# Mutating a minibinder against a DUF1858 domain-containing protein

Our target was a DUF1858 domain-containing protein from Chloroflexota.

Target sequence: MEQIPLPTPKAPTPEALGEMIITDVLERWPNTADVFQNHAMACVGCAVAPFYTINDAALVYRLPVDDFLAELLAVIQTTRVPNYE

Starting binder sequence: SMKEMAKAHLKYIKENNPEIYELKDEIIELEKKGDKKRLQEIAEKLSQEDLMYYVLLVKIIKFLREEGLLN

Predicted complex (target, then binder):
């Protein structure tokens, strides 16, 4: 069976990730939901999610934005589709 | 639509946190002036719960003003 070239999910830069809407991040990388849950960000799954960016979530929950972005990026990079042999 | 969603969220804030909603006119003026420092000073003094509603209100006001939809 030949190895199928899969599109490698492009991890965004921290700056680009910070400006993404939370629902878009969750849709594209569903495993990031664990990061939001680990910080007890209950409002992420509620009425505010269509208006908040990742930077807004860091602000509201008083998280260091650079550390929060790095945590999300680590999860995003671990959801990359592995090569199938 | 985002316009309808924005209006529904204003109602949500008004119903669930009227004290934050009372800041609406002040936020409109601060956003018009571009006074980000004052907006941040207000945010820094809020509880976690109030901050959630405050940031939502600021985002909605900014969206509505940029779309030309504020009265």

Every structure and outcome here was predicted by computer, and none was tested at the bench.

## Step 1: Ala43His

Let's begin in the binder's third helix, where Ala43, which only brushed the target's Arg62, became histidine. With Ala43His introduced, the predicted affinity for the target fell. The variant could not be placed reliably on the target, so we can only guess that the ring needed more room than this spot offered. The starting design remained the parent sequence, our best so far.

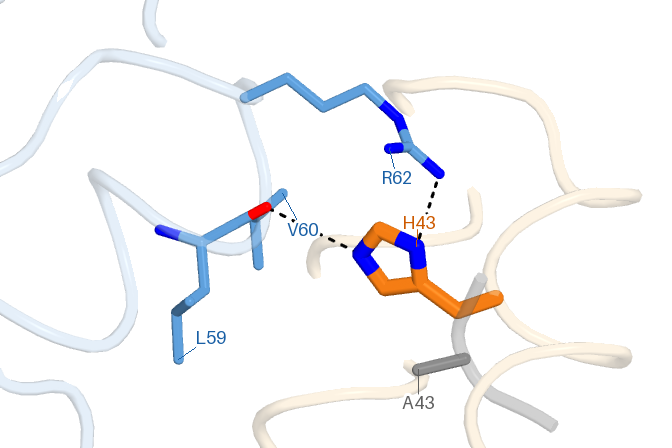
Ala43His near target Leu59, Val60 and Arg62, with the old side chain in gray, the new one in orange and the target's residues in blue. Throughout, dashed lines are the polar contacts of just the one model drawn; some don't hold up in repeat predictions, and the text doesn't count them.

## Step 2: Lys59Met and Ile60Tyr

In the binder's fourth helix, Lys59 and Ile60 both rested against target Phe51, and the lysine also formed a salt bridge with target Asp56. If they became methionine and tyrosine, what was the computed verdict for binding? Impairment, and the parent sequence stayed. No trustworthy complex emerged. Losing the positive charge was a plausible cause, though the bulkier tyrosine may have shared the blame.

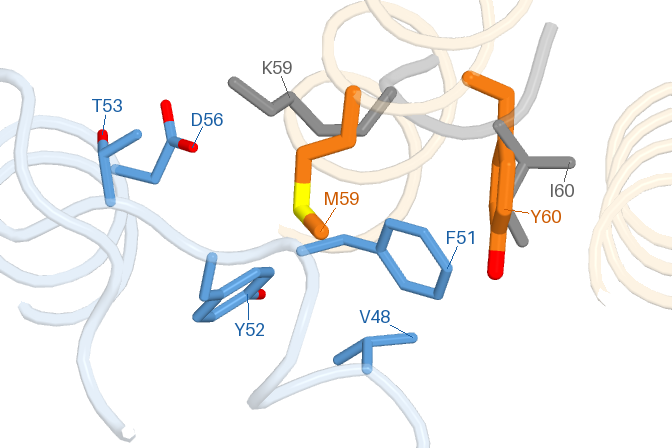
Lys59Met and Ile60Tyr, with target residues including Phe51 and Asp56.

## Step 3: Lys59Glu

Next, that same lysine, the partner of target Asp56 and Phe51, changed alone. As long as Lys59Glu was included, the binder was expected to underperform the parent sequence, so lysine stayed. The binding geometry was uncertain, but a carboxylate facing Asp56 would probably have turned attraction into repulsion.

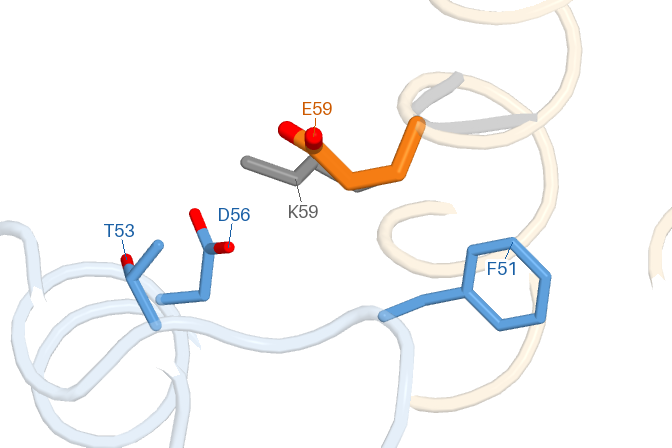
Lys59Glu laid onto the parent's pose, beside target Phe51, Thr53 and Asp56.

## Step 4: Ala6Val and Val55Ile

Ala6, in the binder's first helix, touched target Phe51, while Val55, in the fourth, nestled among target Tyr52, Asp56, Leu59 and Val60. With Ala6Val and Val55Ile applied, modelled binding was reduced, and neither was kept. There was no dependable structure to inspect. Both mutations added bulk where the proteins already met, so crowding at either site was possible.

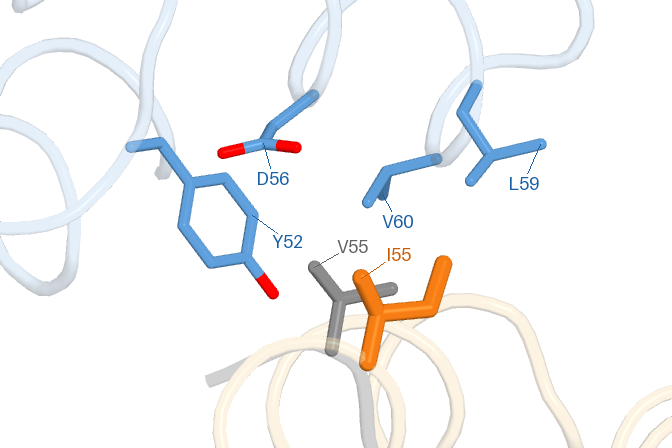
Val55Ile among target Tyr52, Asp56, Leu59 and Val60.

## Step 5: Met52Ala

The binder's Met52, in the fourth helix, lay against target Cys43 and made a backbone hydrogen bond to target Tyr52. With Met52Ala introduced, predicted affinity held roughly steady, and the parent sequence was unchanged. The Cys43 contact disappeared, but the hydrogen bond survived, as a backbone interaction can when a side chain is trimmed. Methionine's side chain apparently contributed little.

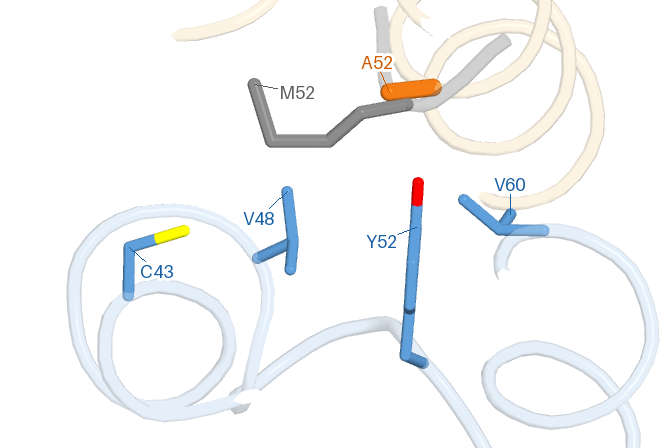
Met52Ala beside target Cys43, Val48, Tyr52 and Val60.

## Step 6: Leu51Asn

Next door on the binder, Leu51 leaned on target Val60. If asparagine took its place, the forecast was weaker binding, so the mutation was dropped. No convincing bound arrangement was found. One possibility was that a polar amide beside the greasy valine gave up water without gaining a hydrogen bond in return.

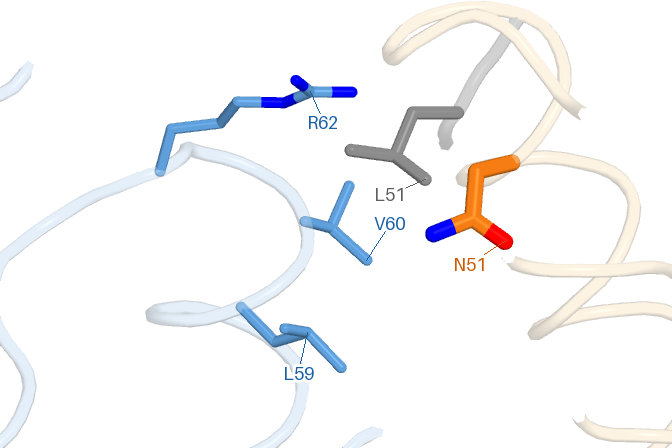
Leu51Asn near target Leu59, Val60 and Arg62.

## Step 7: Lys59Tyr

This step put an aromatic ring in place of binder Lys59, which lay along target Phe51 and paired with Asp56. As long as it carried Lys59Tyr, the binder was predicted to trail the parent sequence, which was retained. Its position on the target was unresolved. Tyrosine could in principle have packed against Phe51, but presumably could not make up for the missing charge.

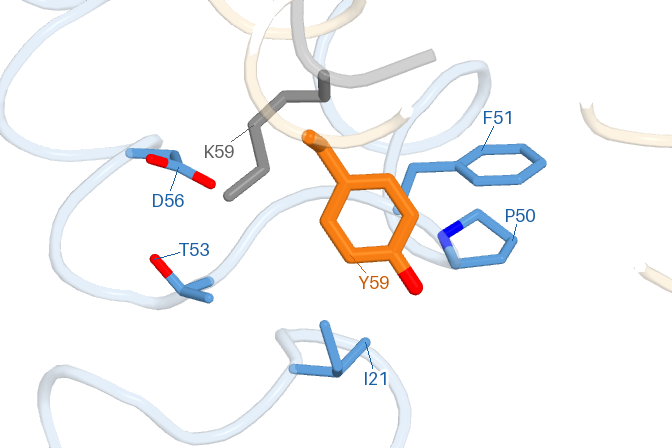
Lys59Tyr, with target residues including Pro50, Phe51 and Asp56.

## Step 8: His9Asn and Met52Phe

His9, in the binder's first helix, hydrogen-bonded to the backbone of target Ala47 and touched Phe51. Binder Met52, you'll recall, met target Cys43 and Tyr52. With His9Asn and Met52Phe applied, computed binding was enhanced, and this variant became the parent sequence.

Asn9 kept the hydrogen bond and now rested on Ala47 instead of Phe51. Phe52 kept its backbone bond and spread across target Cys43, Val48, Tyr52 and Val60. Elsewhere, binder Leu56 reached target Tyr52, and binder Phe63 reached target Phe51. The ring plausibly filled a hydrophobic patch more fully, but this step alone could not divide the credit between the mutations.

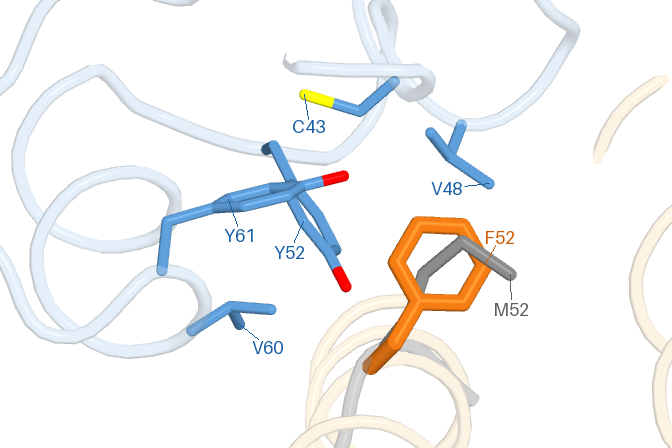
Met52Phe among target Cys43, Val48, Tyr52, Val60 and Tyr61.

## Step 9: Met2Phe and Leu46Gln

Met2, in the binder's first helix, covered target Pro50 and Phe51, and Leu46, in a binder loop, grazed target Arg62. With Met2Phe and Leu46Gln introduced, modelled affinity dropped, and both were set aside. Gln46 still grazed Arg62, but Phe2 found no lasting contact, and binder Asn9 stopped packing against target Ala47. Perhaps a rigid ring could not follow the surface as methionine had, although Gln46 was not cleared of blame.

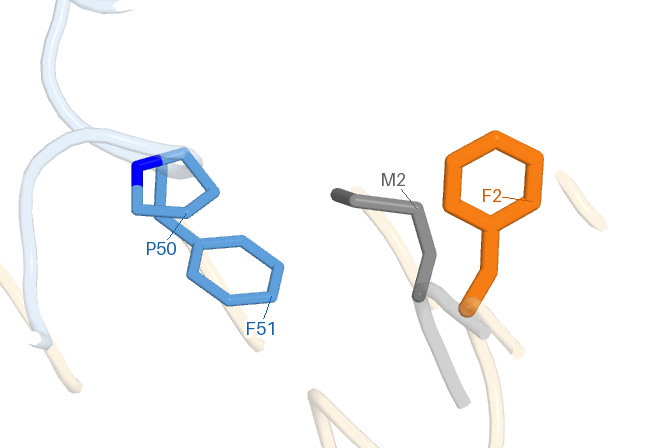
Met2Phe beside target Pro50 and Phe51.

## Step 10: Met2Val and Phe52Ile

Here valine replaced binder Met2, over target Pro50 and Phe51, and isoleucine replaced binder Phe52, over target Cys43, Val48, Tyr52 and Val60. If both went in, the predicted verdict was severe impairment, so the parent sequence stood. The complex could not be modelled with confidence. Both newcomers branched close to the backbone and had less reach, so either may have left a hydrophobic surface uncovered.

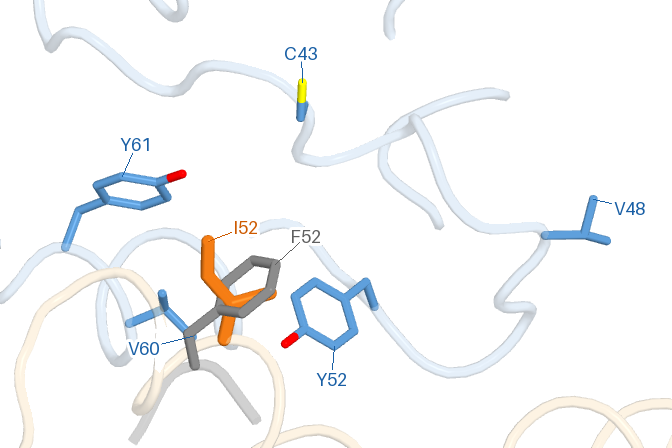
Phe52Ile, with target residues including Cys43, Val48, Tyr52 and Val60.

## Step 11: Val55Tyr and Leu56Trp

In the binder's fourth helix, Val55 now contacted target Tyr52, Asp56 and Val60, and Leu56 contacted target Val48, Phe51 and Tyr52. As long as Val55Tyr and Leu56Trp were included, the binder was expected to fall far short of the parent sequence, and neither went forward. No credible docking remained. Large aromatic rings in the middle of the interface probably held the proteins apart, though we can't say which mattered more.

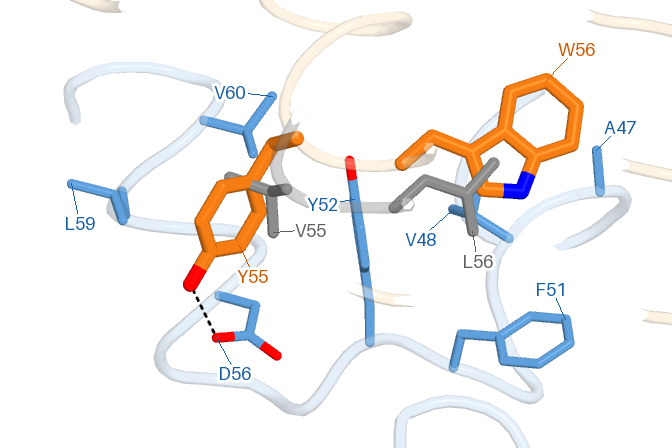
Val55Tyr and Leu56Trp, with target residues including Val48, Phe51, Tyr52 and Val60.

## Step 12: Asn9His

Binder Asn9, which touched target Ala47 and hydrogen-bonded to its backbone, went back to histidine while Phe52 stayed. With Asn9His applied, predicted binding was reduced, so asparagine remained. The histidine rested on target Phe51 and made no bond to Ala47. This isolated one half of the earlier pair: alongside Phe52, asparagine was preferred, possibly because it fitted the target's loop more comfortably.

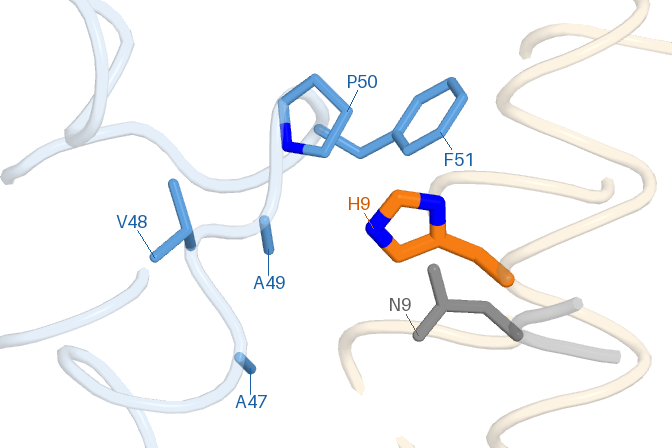
Asn9His beside the target stretch from Ala47 to Phe51.

## Step 13: Leu51Ala

Binder Leu51, by now lying against target Leu59 and Val60, was cut back to a methyl group. With Leu51Ala introduced, computed affinity rose, giving us a new parent sequence.

Ala51 only skimmed target Tyr52, Val60 and Arg62, but the binder's third helix became engaged. Its Gln40 and Ala43 both met target Leu59, and Ala43 made a backbone hydrogen bond to target Arg62. In exchange, binder Asn9 lost its bond and packing with target Ala47, and binder Leu56 lost target Tyr52. Removing bulk may have let the binder settle differently, without the polar group that asparagine had brought to position 51.

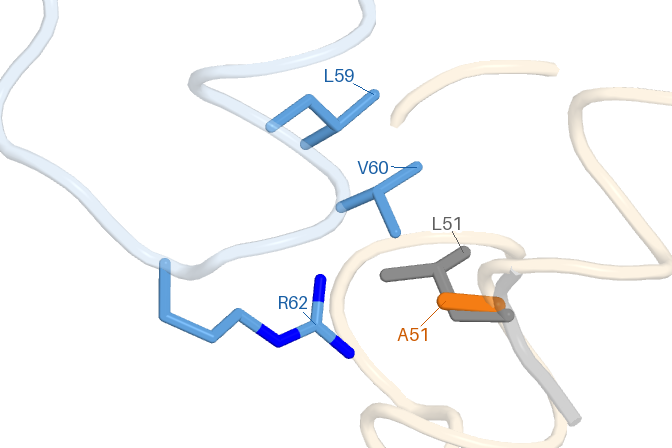
Leu51Ala near target Leu59, Val60 and Arg62.

## Step 14: Asn17Arg

Asn17 sat in a binder loop and had no consistent contact with the target. If it became arginine, the modelled verdict for binding was improvement, and so Asn17Arg joined the parent sequence. Arg17 made no consistent contact either, so the interface did not explain the gain.

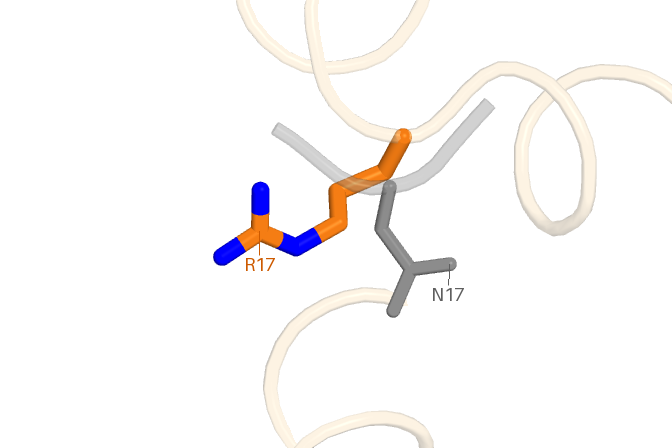
Asn17Arg, with no target residue near enough to be drawn.

## Step 15: Ala6Leu

Back in the binder's first helix, Ala6, against target Phe51, became leucine. As long as Ala6Leu was present, the binder was predicted to lag far behind the parent sequence, and alanine stayed. Leu6 still touched Phe51, but binder Met2 lost target Pro50. The larger side chain may have wedged the helix outward, although that modest change in contacts hardly accounted for so large a drop.

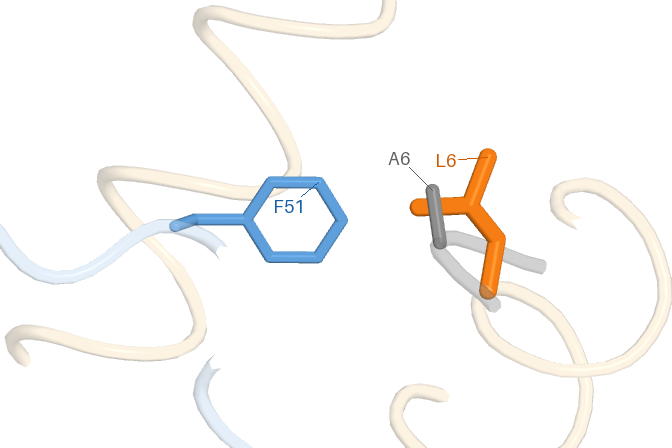
Ala6Leu beside target Phe51.

## Step 16: Lys59Leu

Leucine then replaced binder Lys59, which still lay on target Phe51 and formed its salt bridge with Asp56. With Lys59Leu applied, computed binding was sharply reduced, and the mutation was not kept.

Leu59 packed against target Phe51, Tyr52 and Asp56, and binder Phe52 and Leu56 gained contacts with Tyr52, including a backbone hydrogen bond from Leu56. But the salt bridge was gone, and binder Ile60 left Phe51. The extra packing apparently could not replace the charge, a reading consistent with the methionine, glutamate and tyrosine variants too.

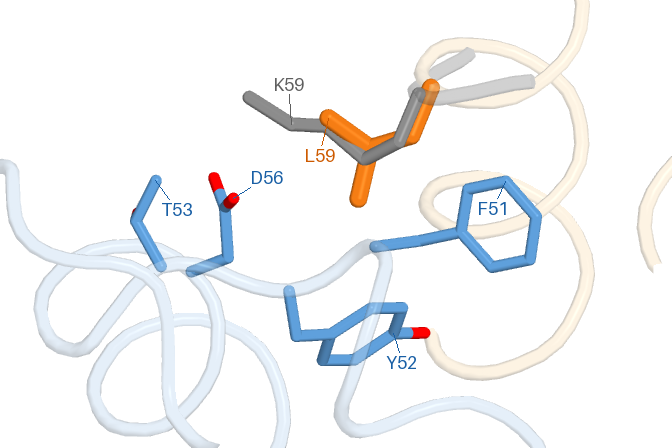
Lys59Leu beside target Phe51, Tyr52, Thr53 and Asp56.

## The resulting design

The best design overall was the one from step 14, carrying His9Asn, Asn17Arg, Leu51Ala and Met52Phe. It was predicted to bind far better than the start, and its interface was modelled with confidence.

Final binder sequence: SMKEMAKANLKYIKENRPEIYELKDEIIELEKKGDKKRLQEIAEKLSQEDAFYYVLLVKIIKFLREEGLLN

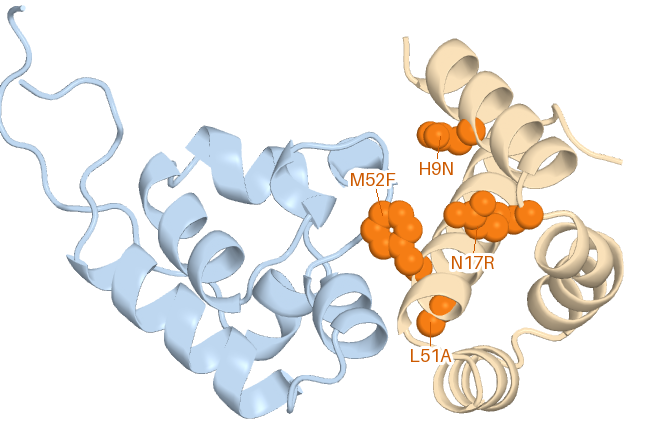
The whole final complex, with the target in pale blue, the binder in pale orange and the side chains that differ from the start as orange spheres.

## What this target wanted from a binder

So what should you take home? The predictions favored a hydrophobic cradle around target Phe51, built from binder Met2, Met5, Ala6, Leu56, Ile60 and Phe63, with the methionines also covering target Pro50. Beside it, they favored lysine at binder position 59, paired with target Asp56. Every variant without that lysine ranked lower.

The favored designs had an aromatic Phe52 over target Cys43, Val48 and Val60, though its separate contribution was never established, along with a compact Val55 and an aliphatic Leu56. Alanine was preferred at binder position 51, where it came with contacts from Gln40 and Ala43 to target Leu59. Backbone hydrogen bonds tied binder Ala43 and Leu46 to target Arg62, and binder Phe52 to target Tyr52. Binder Asn9 and Arg17 were also preferred when tested, although neither held a steady contact in the final complex.

As for what to avoid, the predictions argued against removing the charge at binder position 59, and against leucine at 6, histidine at 43 or asparagine at 51. Less directly, because those mutations came in pairs, they also discouraged enlarging 55 and 56, replacing Met2, or putting isoleucine at 52.